The binder covers a patch of methylmalonyl-CoA epimerase from Calditrichota that runs from a set of strands, where hydrophobic side chains lie among polar and acidic ones, across a short serine- and glycine-containing loop to an aromatic stretch near the C terminus. All structures and outcomes here are computed predictions, and none is an assay measurement.

Target sequence: MLKKIDHIGIAVENLDDIIRTLQDGFGLLPNFKENIPDQLFRVAVYTLGESVVEYLEPTSPDSGVARFINDGKNRLHHIAFRVDNLSETLKSLKEKGFQLIDEKPKDGASGKKVAFLHPKSFNGILIELCEYPFDDKE

Starting binder, an 83-residue miniprotein: NEEEDDPYVKFTAADARAAIALLRELKANWDRFTPEQKRAVVRFVKALYEIAEPYHLYLKRHGLADELFDLLIAIYQRAKRER

At the start, the binder's helix 3 and the loop before it lie across the target's strands, around F32, E34 and I36. Helices 2 and 4 meet the target's S110 loop and its Y132–F134 stretch, while binder residues Y8 and V9 reach target L29 and N31. Each mutant is compared with the parent, the best design up to that point. Substitutions are always in the binder.

## Mutant 1: E50D

The calculation is indifferent to E50D, and the parent stays. In helix 2, E50 forms a salt bridge with target R82. Aspartate keeps the charge but is one carbon shorter and finds no lasting partner; binder E53 also loses its hydrogen bond to target Y132. The bridge appears dispensable.

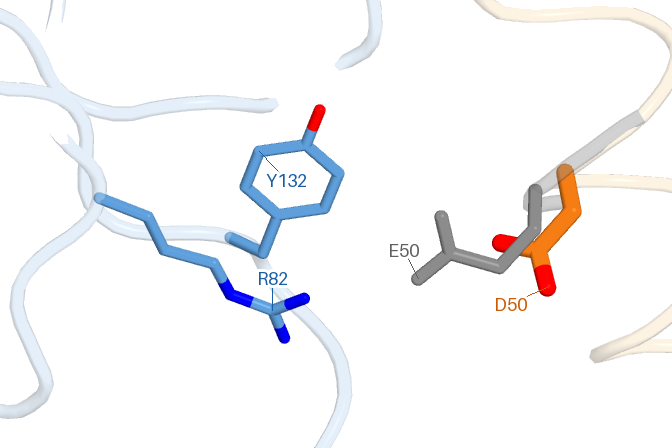
E50D near target R82 and Y132, with the old side chain gray, the new one orange and target residues blue. Here and below, any dashes link polar atoms that lie close in one sampled model; only those that persist from model to model count as bonds in the text.

## Mutant 2: E53I

E53I is disfavored by the calculation and dropped. This helix 2 glutamate lies near the like-charged target D6, but it forms a salt bridge with target K112 and both touches and hydrogen-bonds to Y132. Isoleucine can supply neither polar interaction. The mutant cannot be placed reliably on the target, so that explanation is tentative.

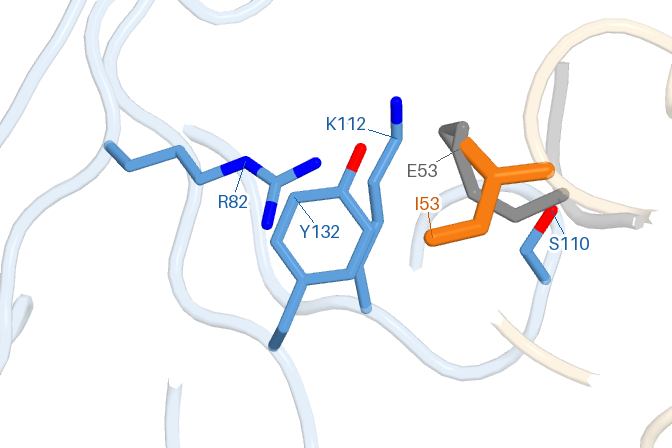
E53I with target R82, S110, K112 and Y132.

## Mutant 3: E50R and L57Y

Together, E50R and L57Y are favored, and this mutant becomes the parent. R50 gives up the bridge to target R82 without a stable replacement. In helix 3, Y57 keeps the leucine's contacts with target F32, E34 and I36 and extends to F41 and V43. Binder E53 also gains a backbone hydrogen bond with target S110. Fuller coverage of the hydrophobic strands is a plausible cause, though the two substitutions are not tested separately.

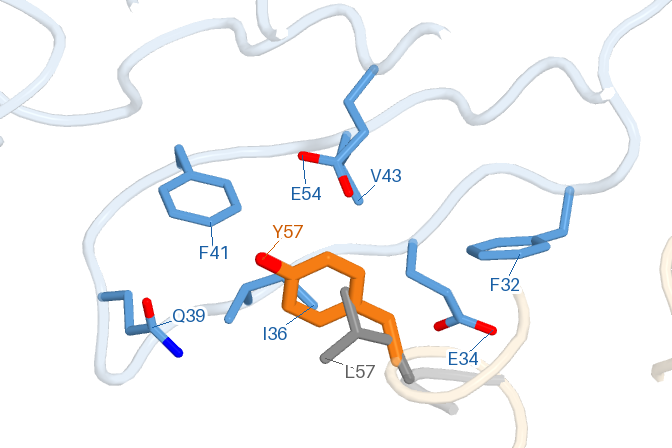
L57Y among target F32, E34, I36, F41 and V43.

## Mutant 4: Y49F and Y76L

The calculation strongly disfavors Y49F with Y76L. In the parent, Y49 of helix 2 hydrogen-bonds to the backbone of target S110 and rests against S110 and Y132–F134. Y76 of helix 4 touches target F134 and hydrogen-bonds to D135. Both substitutions remove a hydroxyl, but with no trustworthy model of the complex, the loss cannot be traced to either.

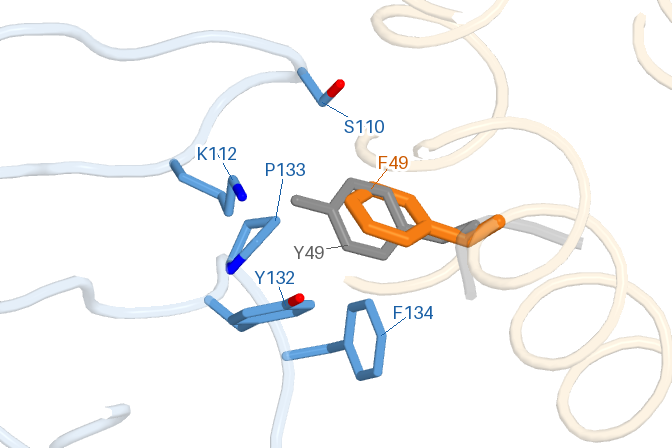
Y49F beside target S110, K112 and Y132–F134.

## Mutant 5: Y57H

Y57H is disfavored, so tyrosine remains. The smaller, more polar histidine still meets target F32 and E34 but loses I36, F41 and V43. Nearby, binder P54 leaves target V52 and binder Y55 leaves target F32. A new hydrogen bond from binder H56 to the target's S110 backbone apparently cannot make up for the lost hydrophobic contact.

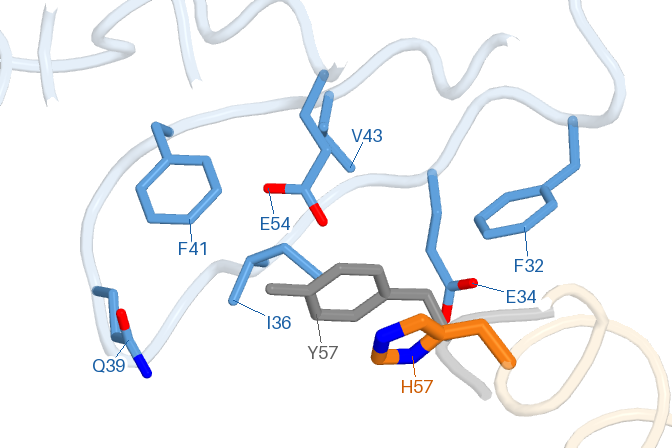
Y57H with target F32, E34, I36, F41 and V43.

## Mutant 6: R61N

The calculation favors R61N, which is carried forward. In helix 3, R61 lies against target E34 and forms a salt bridge with it. Asparagine keeps the contact, hydrogen-bonds to E34 and adds a hydrogen bond to the backbone of target N35. A short amide with less flexibility to lose may suit this strand better than a long, charged side chain.

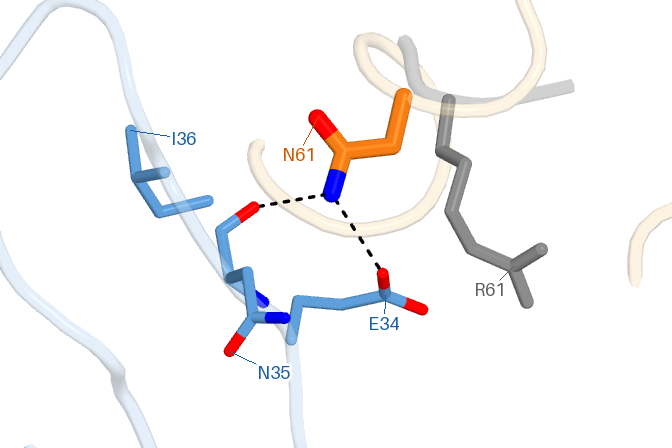
R61N next to target E34, N35 and I36.

## Mutant 7: Y55V and Y76M

Combining Y55V with Y76M is heavily disfavored. In the loop before helix 3, valine keeps touching target F32 but loses the tyrosine's contact and hydrogen bond with N31. M76 stays against target F134 without the hydrogen bond to the D135 backbone. Binder V45 and I73 slip off F134, and E53 loses its backbone bond with target S110, although R50 reaches target F134 and D136. With changes on both sides of the interface, this mutant alone cannot show which matters.

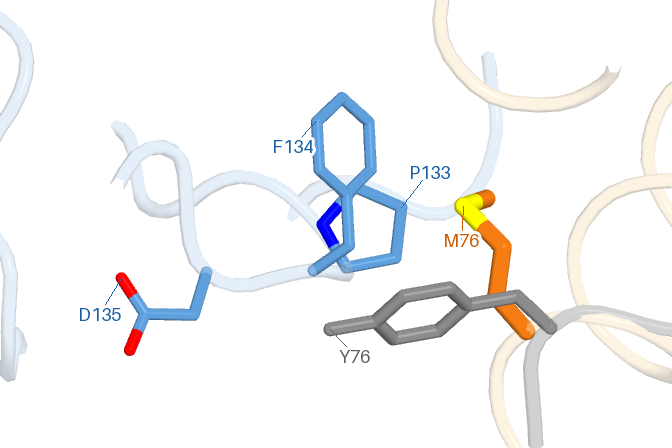
Y76M with target P133, F134 and D135.

## Mutant 8: E53K

E53K is strongly disfavored by the calculation. Reversing the charge relieves the clash of like charges with target D6 but creates another with target R82. The salt bridge to K112 and the contacts with S110 disappear, leaving lysine against target Y132, and binder P54 loses target V52. Together with E53I, this suggests that the site prefers an acid.

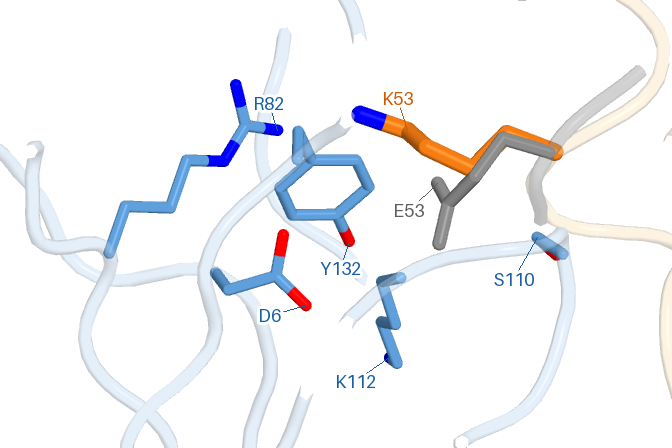
E53K among target D6, R82, S110, K112 and Y132.

## Mutant 9: R83F

R83F is neither favored nor disfavored, and is not kept. The binder's terminal arginine forms a salt bridge with target E138, whereas phenylalanine settles against nothing. A bridge between two chain ends, which are often mobile, probably contributes little.

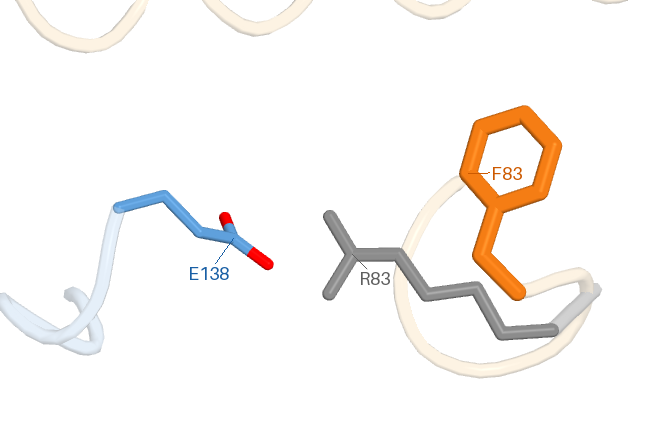
R83F and target E138.

## Mutant 10: Y49F and F69L

Y49F paired with F69L is disfavored by a wide margin. F49 keeps the ring contacts with target S110 and Y132–F134 but cannot hydrogen-bond to the S110 backbone. In helix 4, L69 still touches target S110 and adds G111, while binder K46 loses its side-on contact with target F134. Both mutants containing Y49F fare badly, which casts suspicion on the missing hydroxyl, though each carries a second substitution.

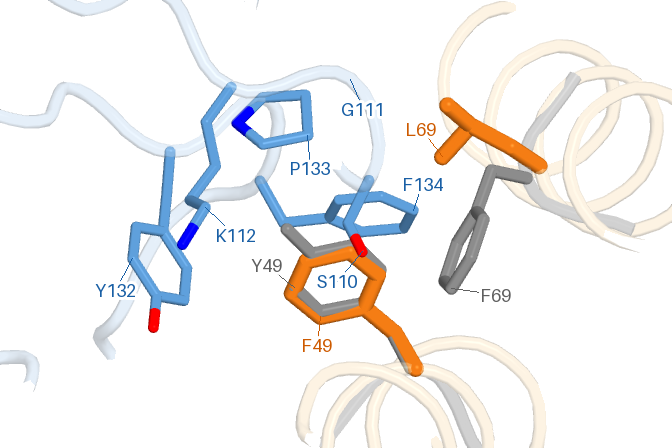
Y49F and F69L with target S110–K112 and Y132–F134.

## Mutant 11: Y8R

With Y8R, the calculation sees no real difference. Y8, in the binder's N-terminal loop, only grazes target L29 in this parent. Arginine hydrogen-bonds to target N31 and to the backbones of L29 and T47, while the distant bridge from binder R83 to target E138 lapses. The new bonds may merely replace bonds to water, and the parent stays.

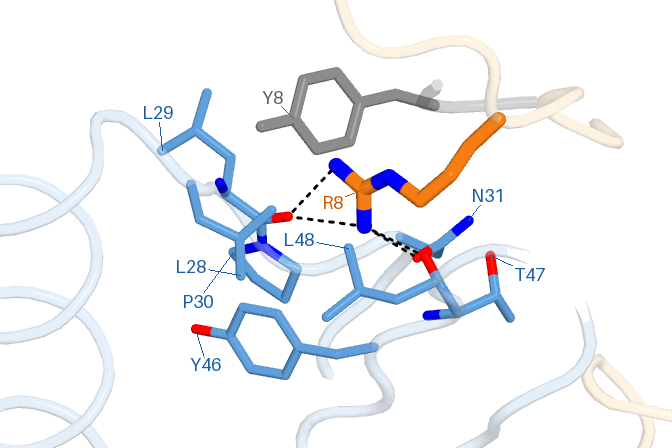
Y8R near target L29, P30, N31 and T47.

## Mutant 12: Y49I

The calculation sharply disfavors Y49I. Isoleucine retains only target F134, losing the hydrogen bond to S110 and the contacts with S110, Y132 and P133. Binder V45 and K46 no longer rest against F134, and E53 loses its backbone bond with target S110. New contacts from binder Y8 to target F32 and binder E53 to target Y132 do not compensate. This single substitution isolates Y49, which seems to tie the two target loops to helix 2.

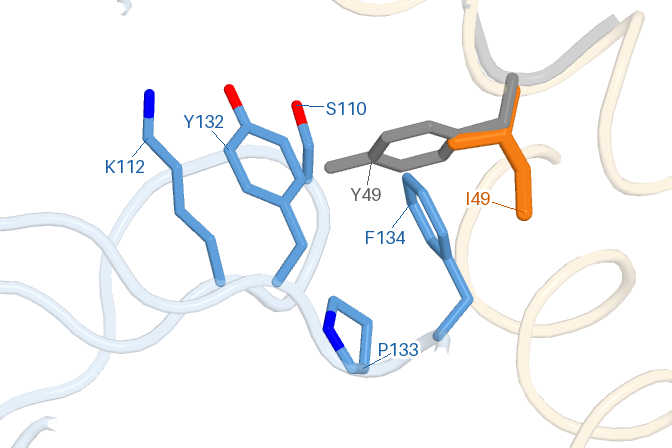
Y49I with target S110, K112 and Y132–F134.

## Mutant 13: Y8N and K60L

Y8N with K60L comes out level with the parent and is not adopted. N8 turns a glancing contact with target L29 into a closer one, with a hydrogen bond to its backbone. In helix 3, L60 forfeits the lysine's salt bridge to target D38 and gains no regular partner, while binder H56 hydrogen-bonds to the target's S110 backbone. These changes may each be minor, or they may cancel.

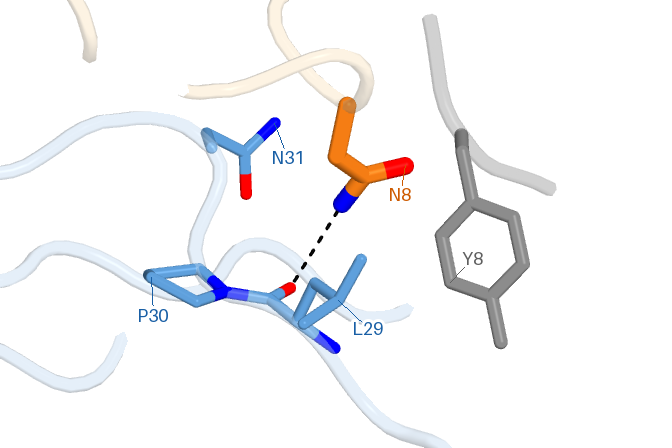
Y8N near target L29, P30 and N31, with the old binder laid onto the new pose.

## Mutant 14: V9S

The calculation has no preference between V9S and the parent, which stays. This loop valine only brushes target N31, whereas S9 makes a backbone-to-backbone hydrogen bond with it. Binder D6 also approaches the like-charged target E34. A backbone bond needs no particular side chain, and valine makes the same one in the starting design.

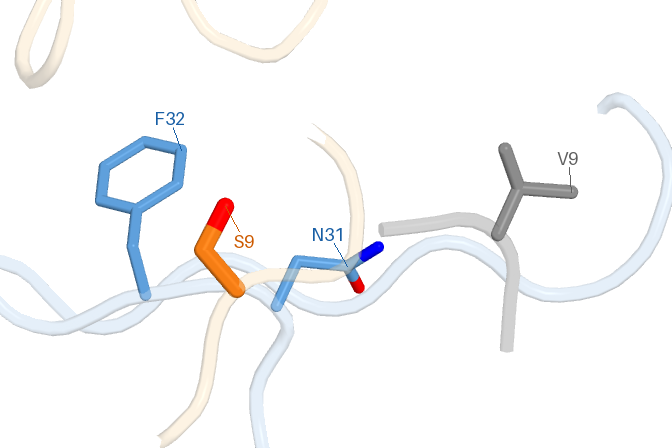
V9S beside target N31 and F32, with the old binder laid onto the new pose.

## Mutant 15: E53D

E53D is favored by the calculation and gives a new parent. Aspartate keeps the salt bridge to target K112 and remains near target D6. In place of the glutamate's backbone hydrogen bond and close contact with target S110, it hydrogen-bonds to S110 through its side chain. The shorter acid may hold its carboxylate more precisely between the serine and the lysine.

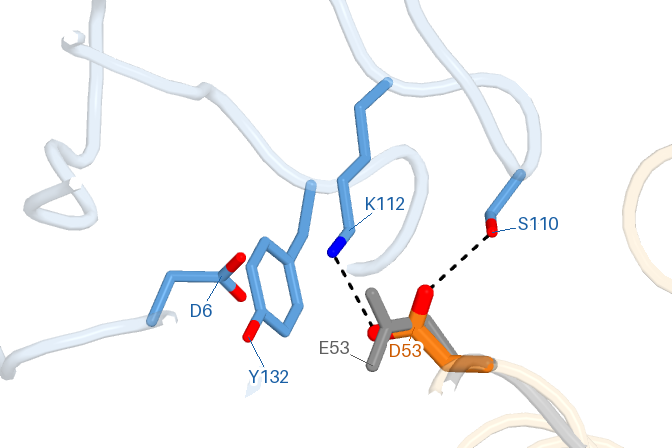
E53D with target D6, S110, K112 and Y132.

## Mutant 16: P54N

The calculation disfavors P54N. In the loop between helices 2 and 3, proline sits snugly against target T47 and V52. Asparagine only skims these and target N31, F32 and V45. A compact nonpolar ring probably suits this surface better, and it may also hold the loop in shape.

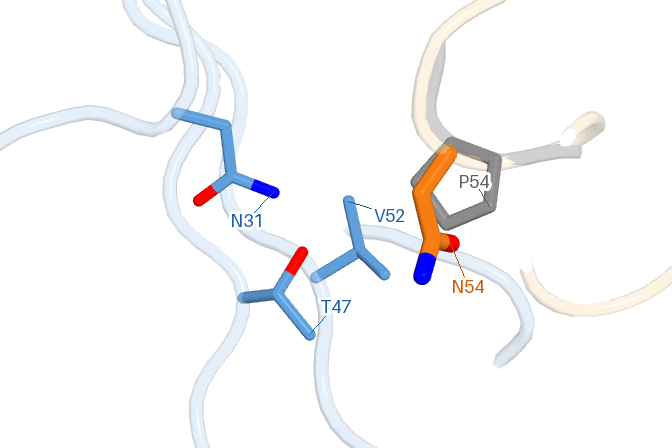
P54N near target N31, T47 and V52.

## Mutant 17: V9A

V9A leaves the prediction essentially unchanged and is not kept. In this parent, V9 touches target F32 and makes the backbone hydrogen bond with N31. Alanine maintains neither, and binder Y8 comes away from target L29 and P30. The N-terminal loop therefore seems to add little to predicted affinity.

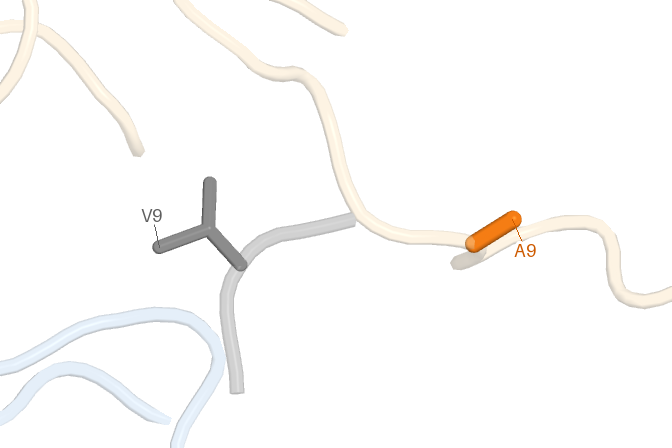
V9A, with the old binder laid onto the new pose and no target residue close enough to draw.

## Mutant 18: Y57I and Y58L

Y57I and Y58L together are strongly disfavored. I57 keeps target F32, I36 and V43 but falls short of F41, while L58 keeps target F32 and loses E34. Smaller aliphatic side chains on helix 3 presumably cover the strands less fully than the two rings. The contact losses look modest for so large an effect, and neither substitution can be singled out.

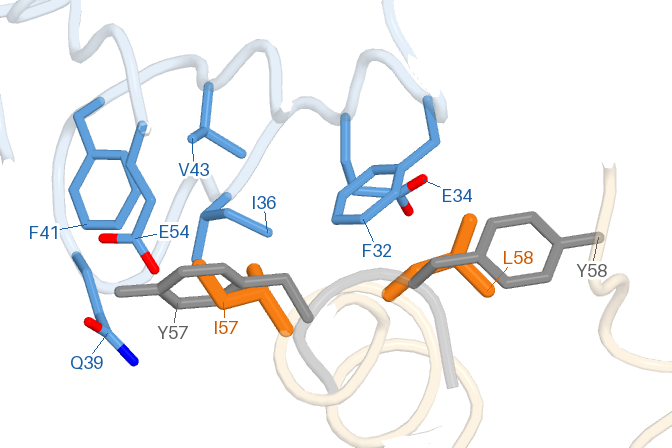
Y57I and Y58L with target F32, E34, I36, F41 and V43.

## Mutant 19: Y76M

On its own, Y76M is a neutral substitution in the calculation, and the parent stays. Methionine still touches target F134 but loses the hydrogen bond to the D135 backbone, and binder V45 and I73 leave F134. The same losses occur in mutant 7, so Y55V is the likelier cause of that large drop, although the parents differ at position 53.

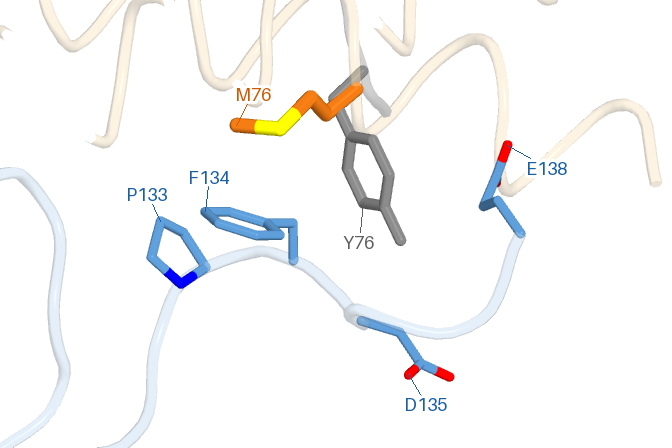
Y76M beside target P133, F134, D135 and E138.

## What the predictions favor

The best design is mutant 15, which carries E50R, E53D, L57Y and R61N. The calculation favors it greatly over the starting binder and models its interface with confidence.

Final sequence: NEEEDDPYVKFTAADARAAIALLRELKANWDRFTPEQKRAVVRFVKALYRIADPYHYYLKNHGLADELFDLLIAIYQRAKRER

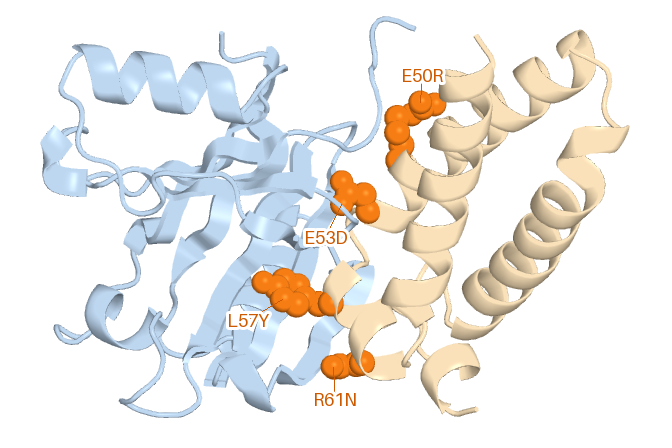
The final complex, with the target pale blue, the binder pale orange and side chains that differ from the start as orange spheres.

The predictions favor a core running from binder position 49 to 61. Position 49 calls for tyrosine, with its ring against target P133 and F134 and its hydroxyl on the S110 backbone. Position 53 calls for an acid, preferably aspartate, to meet target S110 and K112. Proline at 54 fits against target T47 and V52, and indirect evidence supports tyrosine at 55 against target N31 and F32. Large aromatics at 57 and 58 appear to suit the hydrophobic strands, with Y57 reaching target F41 and V43. At 61, asparagine does better than arginine beside target E34 and N35.

Binder positions 8, 9, 50, 60 and 83 tolerate the changes tried, and 76 accepts methionine, so hydrogen bonds and salt bridges there appear to offer little. The things to avoid are a basic or hydrophobic residue at 53, a polar replacement for P54, and smaller side chains in place of the tyrosines at 49, 55, 57 and 58, with Y49 and Y57 the most directly supported.